# A nanobody against a Glassbacteria YCII-related protein

The surface covered by this nanobody was largely helical, with nonpolar and aromatic side chains lying among charged ones. It belonged to a YCII-related domain-containing protein from Candidatus Glassbacteria, and the sequence used may represent a single domain. All structures and binding outcomes here were computed, and none was measured.

Target sequence: MEKIEYAVILKPARENFIRTITTEESRAVEGHFEYFKMLFEKGALKYAGRCEDGYLGLAILECENEPEARALMAEDPAIASGVFEHTIKAWRTALVVERWS

Starting nanobody: QVQLQESGGGLVQAGGSLRLSCAASGSTVSDYLMTWYRQAPGKQREWVATMLRSGLLLYASSVEGRFTLSRDNAKNTVYLQMNSLKPEDTAVYYCNLFTVGGSYWGQGTQVTVSS

Here is the predicted structure of the unmutated complex.
Amino acid sequence: MEKIEYAVILKPARENFIRTITTEESRAVEGHFEYFKMLFEKGALKYAGRCEDGYLGLAILECENEPEARALMAEDPAIASGVFEHTIKAWRTALVVERWS
Amino acid sequence: QVQLQESGGGLVQAGGSLRLSCAASGSTVSDYLMTWYRQAPGKQREWVATMLRSGLLLYASSVEGRFTLSRDNAKNTVYLQMNSLKPEDTAVYYCNLFTVGGSYWGQGTQVTVSS
Repeated sequence: MEKIEYAVILKPARENFIRTITTEESRAVEGHFEYFKMLFEKGALKYAGRCEDGYLGLAILECENEPEARALMAEDPAIASGVFEHTIKAWRTALVVERWS
Repeated sequence: QVQLQESGGGLVQAGGSLRLSCAASGSTVSDYLMTWYRQAPGKQREWVATMLRSGLLLYASSVEGRFTLSRDNAKNTVYLQMNSLKPEDTAVYYCNLFTVGGSYWGQGTQVTVSS
């Protein structure tokens, strides 16, 4: 099966998140990053980054279908706990530079 | 209180097999992300395999096809079956149970694969 790309837009569920992060929220973010590293090493996560001010994060997943993308994101500790809200959309990469690969 | 007991490590020749166990008390293992990590001397901790709460299994590419996760709910235990072991699999193996409410680690079990 050919794999499809999905854009995942991540946002903190509340304002002033970076300046006011709690211990439990910090643990959720730590778990989120560890989970993303696992997905990256498995080859399902092609890109992840965030705005420097924390306005949003962007990830590009490569999966067989949208239900799989949603199932993978539901396991993210920050999403499961409600610390991050997320949106998933089918994605088409148009341009990428070699240094990202 | 959540406690983890790891077992099943040891010395084995290359090509051999071992089964690691992570037995939990004080909580139900299926409520957590369960992960095996390993760390060789002088190296950073390396992800090995994760069982998601849904039961979906993820493996690092270095072990996929050789290592298999499984769970026995009646014993509240997760297993890592390690086959076709290589000297580069030599490490201390740690199990971790993770949820936002807490992260729990075992003490580690040594796996040594001789050539």

Residues are numbered sequentially along each chain, without an antibody numbering scheme. At the start, the binder's CDR2 reached the target's Tyr35, Met38, Lys42 and Glu75, and its framework met Met38, Glu41 and Lys42. CDR1 touched the target's Pro77, while CDR3 lay against Arg27, Ala28, Gly31, Pro77 and Ser81. In each round, a script made one or two swaps in the best binder so far, called the template.

## CDR2, from Glu75 to Lys42

Round 1 tried Arg53Tyr, and predicted binding deteriorated relative to the template. The binder's Arg53 had formed a salt bridge with the target's Glu75 and hydrogen bonds to the backbone of Ala74 and Glu75. The variant could not be placed on the target with confidence. A neutral ring cannot replace a salt bridge, which may have been the cost in this template.

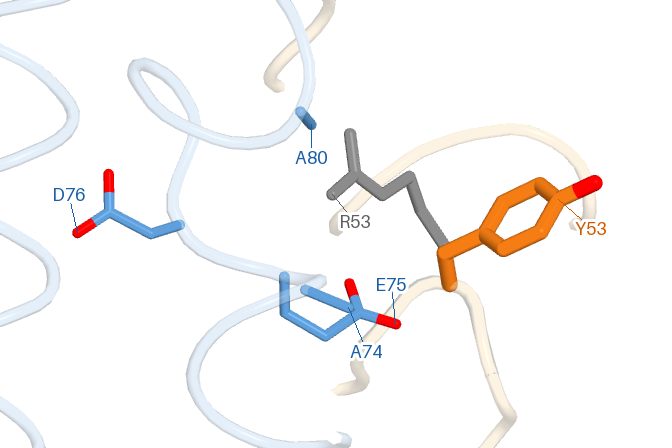
Arg53Tyr laid onto the earlier design's pose, with the old side chain gray, the new one orange and the target's Ala74, Glu75, Asp76 and Ala80 blue. Only one of the repeated predictions is pictured each time, with dashes for its possible hydrogen bonds; only those that persist from model to model count as bonds in the text.

In round 2, Leu58Glu shifted predicted binding sharply for the worse. The binder's Leu58 had rested against the target's Lys42, and the variant had no reliable binding geometry. Although glutamate can pair with lysine, the result suggested that nonpolar contact mattered more here.

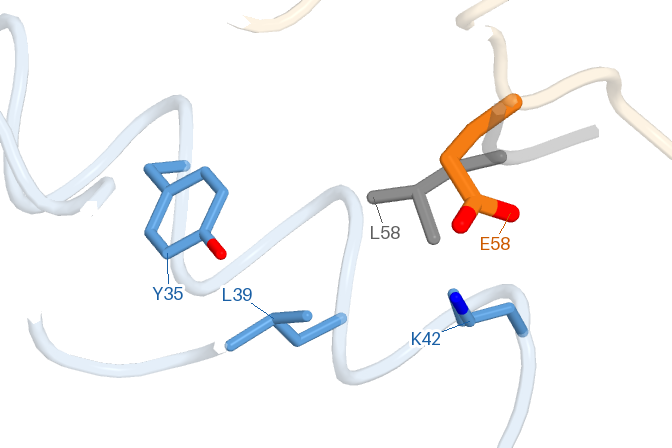
Leu58Glu beside the target's Tyr35, Leu39 and Lys42.

Round 3 produced a binder carrying Arg53Asn, which was predicted to underperform the template. Asparagine can form hydrogen bonds, but it is short and uncharged, so it probably could not reproduce arginine's hold on the target's Glu75. Its placement remained uncertain.

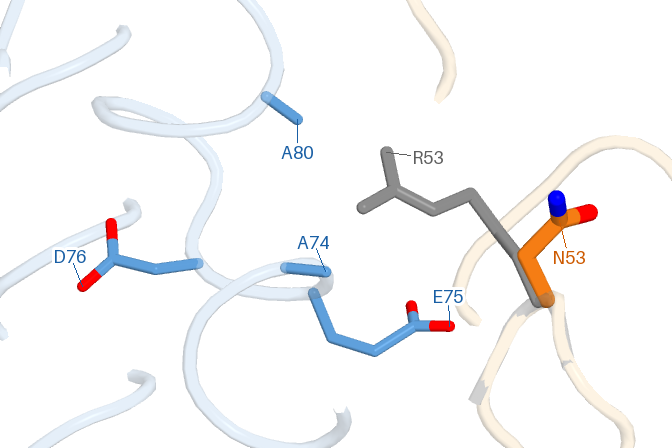
Arg53Asn laid onto the earlier design's pose, near the target's Ala74, Glu75, Asp76 and Ala80.

In round 4, the computed affinity of the Leu52Met and Tyr59Asn variant came out behind the template's. The binder's Leu52 had fitted against the target's Tyr35 and Glu75, while Tyr59 only grazed Lys42. No dependable complex emerged, and the cost could not be divided between the more flexible methionine and the lost aromatic ring.

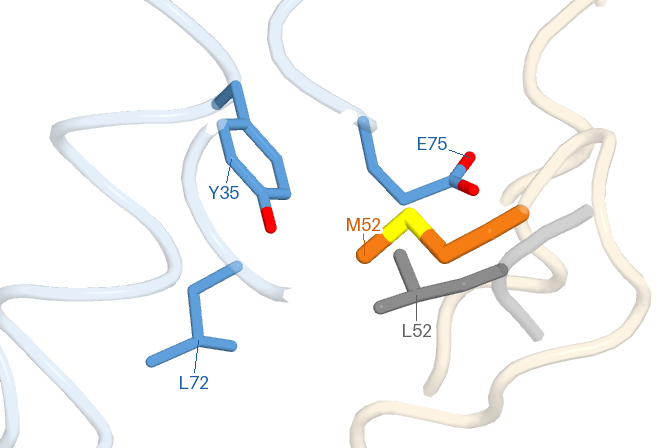
Leu52Met with the target's Tyr35, Leu72 and Glu75.

Carrying Tyr59Ser alone in round 5, the binder was predicted to bind worse than the template. Its position on the target was again unresolved. The slight contact between Tyr59 and the target's Lys42 hardly explained this, though the ring may have supported the binder's own structure.

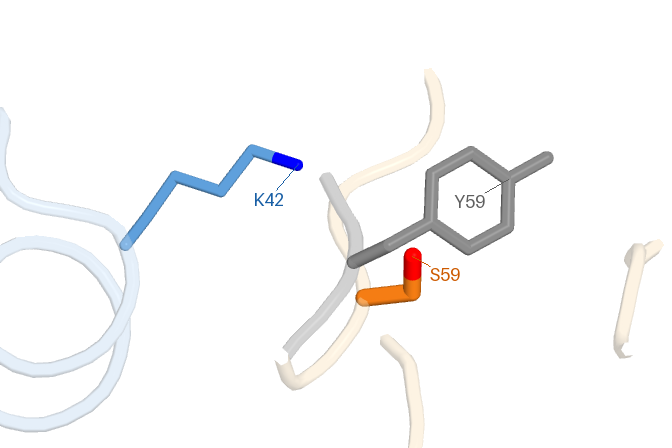
Tyr59Ser near the target's Lys42.

Round 6 combined Arg53Ser with Leu58Lys, and predicted binding deteriorated greatly. The pair removed the salt bridge to the target's Glu75 and put a positive charge where leucine had met Lys42, leaving no trustworthy pose. Either swap could have been responsible, although both charges had now fared badly at binder position 58. The starting design remained the template.

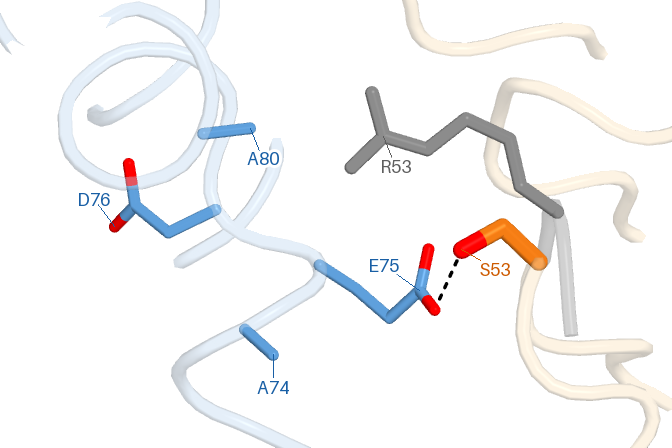
Arg53Ser with the target's Ala74, Glu75, Asp76 and Ala80.

## CDR3 at Arg27, and the neighboring loops

In round 7, Val29Leu and Thr99Ser together shifted predicted binding favorably. Binder position 29 made no consistent target contact with either side chain, and position 99 brushed the target's Arg27 both before and after. The change appeared nearby, where the binder's Gly101 gained a backbone hydrogen bond to Arg27. The swaps may have let the loops settle differently, but neither could be credited alone. Both entered the template.

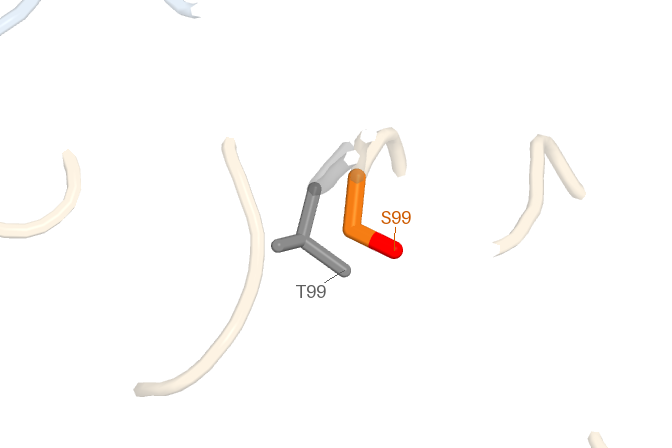
Thr99Ser, with no target residue close enough to be drawn.

Round 8 gave a binder with Leu33Lys and Val100Leu, which fell far short of the template in predicted binding. The binder's Leu33 had lain against the target's Pro77. Val100 had contacted Ala28, Pro77 and Ser81, with its backbone hydrogen-bonded to Arg27. The variant found no convincing placement. A charge against proline or extra bulk at position 100 could each have disturbed this patch.

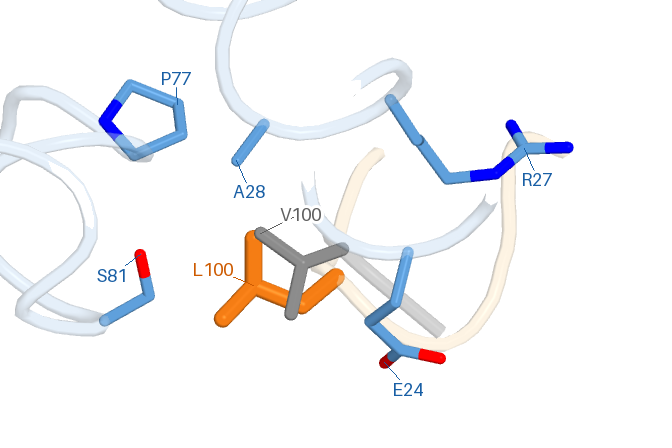
Val100Leu among the target's Glu24, Arg27, Ala28, Pro77 and Ser81.

In round 9, the predicted affinity of the Ser54Ile and Gly101Asp variant came out far behind. In the template, the binder's Ser54 hydrogen-bonded to the target's Glu75 through both backbone and side chain, and Gly101 bonded to Arg27. Isoleucine removed a hydroxyl, while aspartate may have restricted the CDR3 backbone. With no reliable pose and two swaps, the cause stayed open.

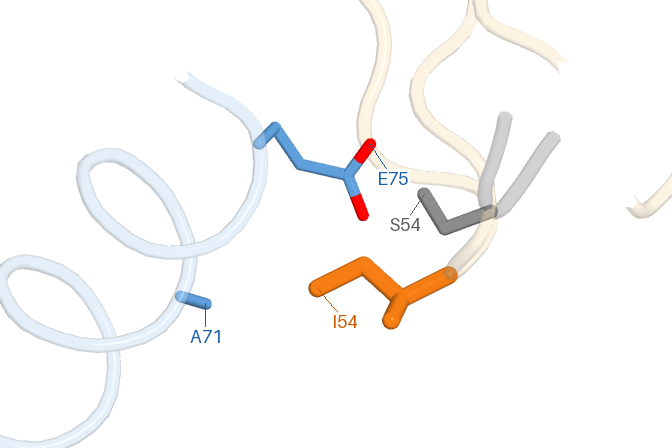
Ser54Ile beside the target's Ala71 and Glu75.

With Gly102Trp in round 10, the binder was expected to bind much worse than the template. Gly102 had only skimmed the target's Arg27, and the variant could not be confidently positioned. The largest side chain may have crowded the loop or denied it a shape open to glycine.

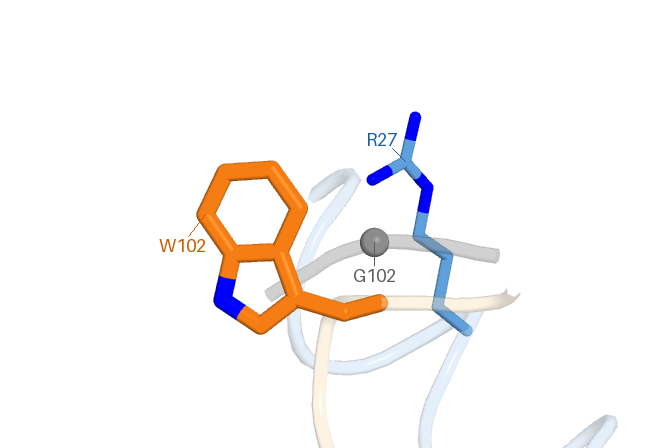
Gly102Trp next to the target's Arg27.

Round 11 tested Ser99Arg, and computed binding deteriorated steeply. The binder's Ser99 had made only marginal contact with the target's Arg27, and no clear complex formed after the swap. A long, positive side chain may have been hard to accommodate in a loop facing another arginine.

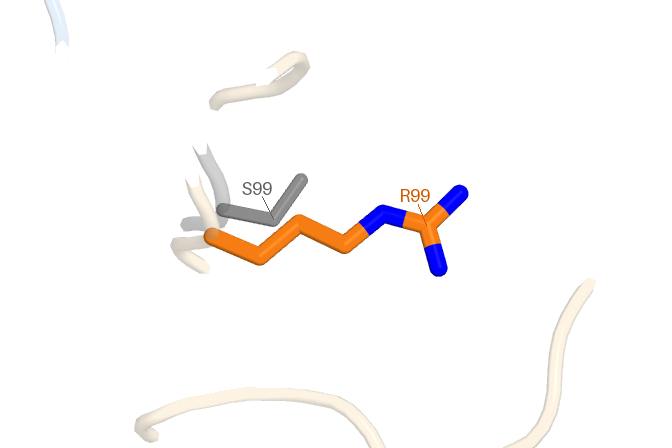
Ser99Arg, with no target residue near enough to appear.

In round 12, Gly102Ala with Ser103Asp moved predicted binding in the unfavorable direction. Both binder positions still just touched the target's Arg27, so the new aspartate gained no salt bridge there. Across the interface, the binder's Trp47 lost its packing against the target's Lys42, and Tyr59 lost a backbone hydrogen bond it had by then formed to that residue. This suggested a small shift of the whole binder, attributable to neither swap alone.

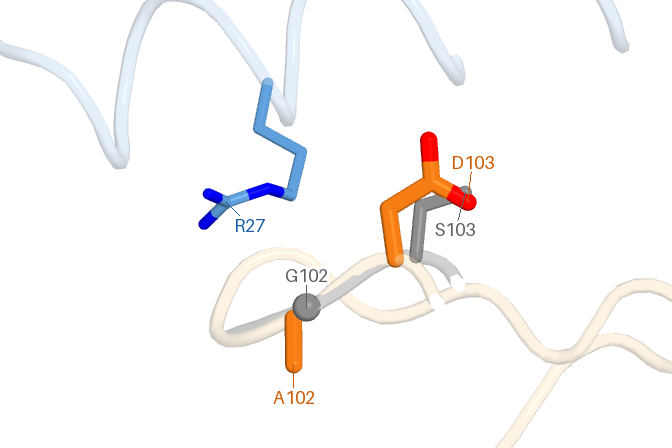
Gly102Ala and Ser103Asp near the target's Arg27.

The round 13 binder, carrying Leu52Tyr, underperformed the template by a wide predicted margin. Leu52 had nestled against the target's Tyr35 and Glu75, whereas the tyrosine variant had no settled pose. The space probably suited a compact aliphatic side chain better than a long, rigid ring.

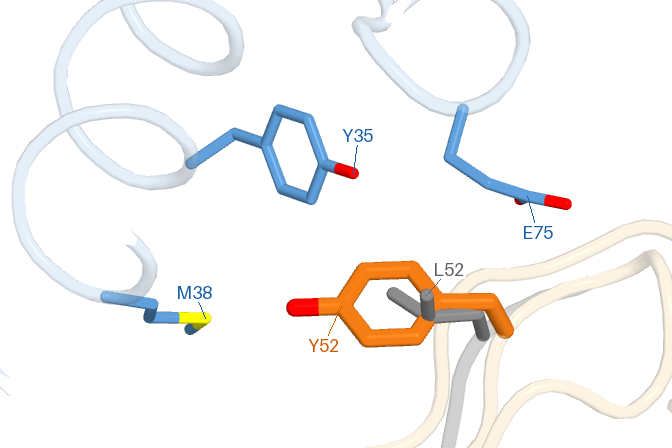
Leu52Tyr with the target's Tyr35, Met38 and Glu75.

In round 14, the modelled affinity of the Ser103Ala variant came out far behind the template's. The binder's Ser103 had scarcely reached the target's Arg27, yet removing its hydroxyl left the complex uncertain. The contacts did not explain so large an effect. The round 7 design was still the template.

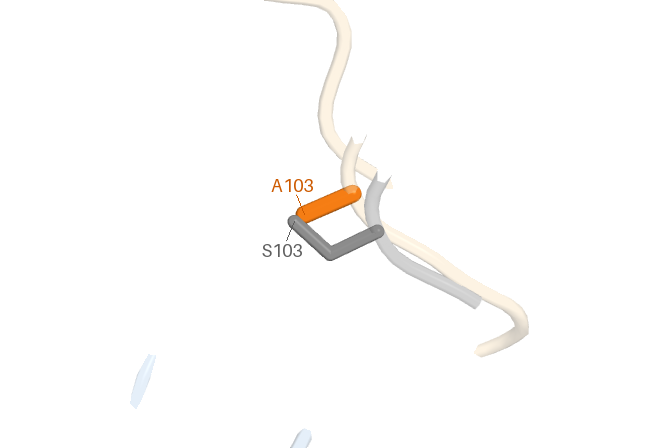
Ser103Ala, with no target residue within drawing range.

## Pro77 and its flanks, Arg27 and Glu75

Carrying Leu33Ile in round 15, the binder was predicted to bind better than the template. Isoleucine packed against the target's Pro77 as leucine had, while the binder's Arg53 and Ser54 lost their backbone hydrogen bonds to Glu75. The contacts therefore did not account for the gain, although branching closer to the backbone may have given a snugger fit on the proline. The swap was carried forward.

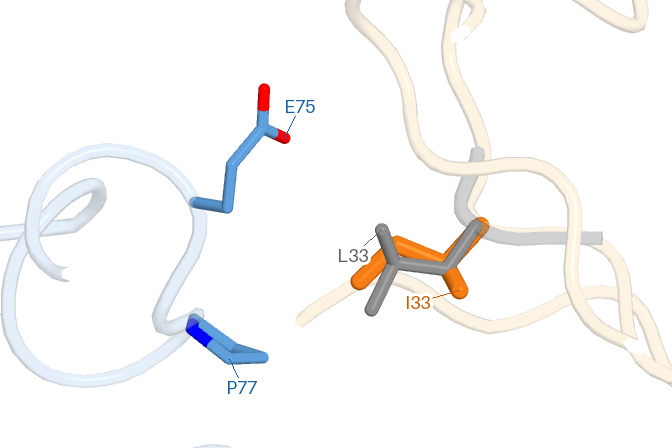
Leu33Ile beside the target's Glu75 and Pro77.

Round 16 introduced Gly101Arg, and predicted binding deteriorated severely. The binder's Gly101 had made a backbone hydrogen bond to the target's Arg27, and the variant gave no credible pose. Charge repulsion was one possible cause, and the loss of glycine's backbone freedom was another.

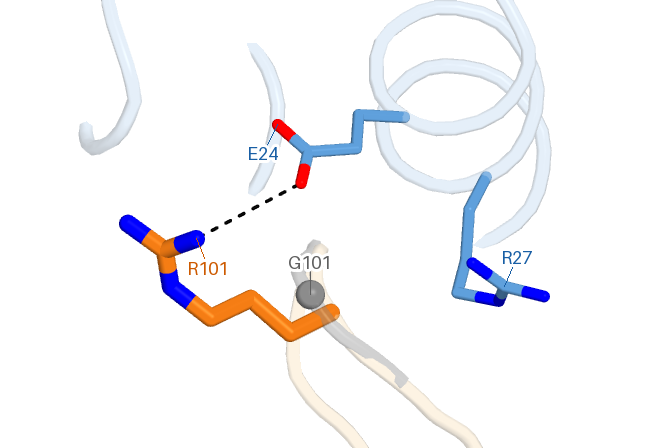
Gly101Arg near the target's Glu24 and Arg27.

In round 17, Gly101Leu also shifted predicted binding strongly for the worse. The bond to the target's Arg27 could not be confirmed, because the pose was again uncertain. Acidic, basic and nonpolar replacements had now all fared badly, the first alongside another swap. This pointed to a need for glycine's small size or flexibility.

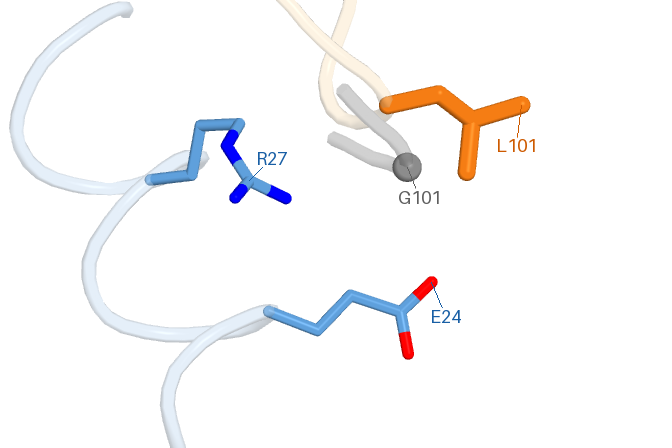
Gly101Leu near the target's Glu24 and Arg27.

Round 18 returned to Arg53Tyr, and this binder was predicted to outperform the template. By then the binder's Arg53 had no salt bridge and only brushed the target's Ala74, Glu75 and Ala80. Tyr53 packed against Glu75 and Ala80 and made a backbone hydrogen bond to Glu75, and Ser54 regained its own. The swap that had displaced a well-engaged arginine in round 1 now replaced a loosely engaged one, which probably explained the reversal. It was kept.

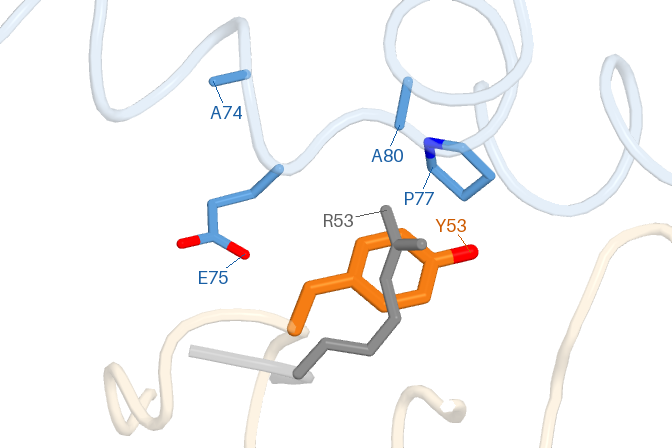
Arg53Tyr with the target's Ala74, Glu75, Pro77 and Ala80.

## The whole interface

The best design came from round 18 and carried Val29Leu, Leu33Ile, Arg53Tyr and Thr99Ser. Its modelled interface was confident, and its predicted binding was far better than that of the starting design.

Final nanobody: QVQLQESGGGLVQAGGSLRLSCAASGSTLSDYIMTWYRQAPGKQREWVATMLYSGLLLYASSVEGRFTLSRDNAKNTVYLQMNSLKPEDTAVYYCNLFSVGGSYWGQGTQVTVSS

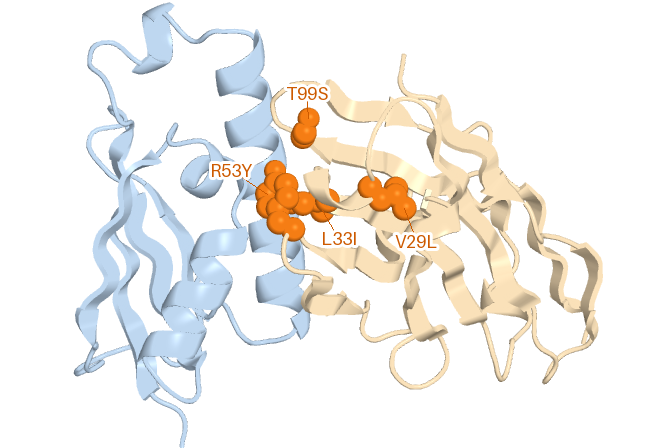
The final complex, with the target pale blue, the binder pale orange and the side chains that differ from the start as orange spheres.

The predictions favored compact nonpolar side chains at the main packing sites: the binder's Ile33 on the target's Pro77, Leu52 and Leu58 on Tyr35, and Val100 on Ala28 and Ser81. The binder's Phe98 covered the target's Arg27, Gly31 and Pro77, while Trp47 and Thr50 covered Met38, though these three binder positions were never varied.

The target's charged residues were held largely through the binder's backbone. Val100 and Gly101 bonded to the target's Arg27, Tyr53 and Ser54 to Glu75, Tyr59 to Lys42, and Ser61 to Glu41. The binder's Ser54 hydroxyl added a bond to Glu75, and its Glu64 formed a salt bridge with Lys42. At binder position 53, the models preferred arginine while it held its salt bridge, and tyrosine once that bridge had gone.

The predictions also favored keeping the binder's Tyr59 and a small, flexible CDR3 stretch of Ser99, Gly101, Gly102 and Ser103. They argued against bulk in that stretch, a ring at position 52 and charge at position 58. No variant that added a charged side chain improved predicted binding, even where an opposite charge lay close by on the target.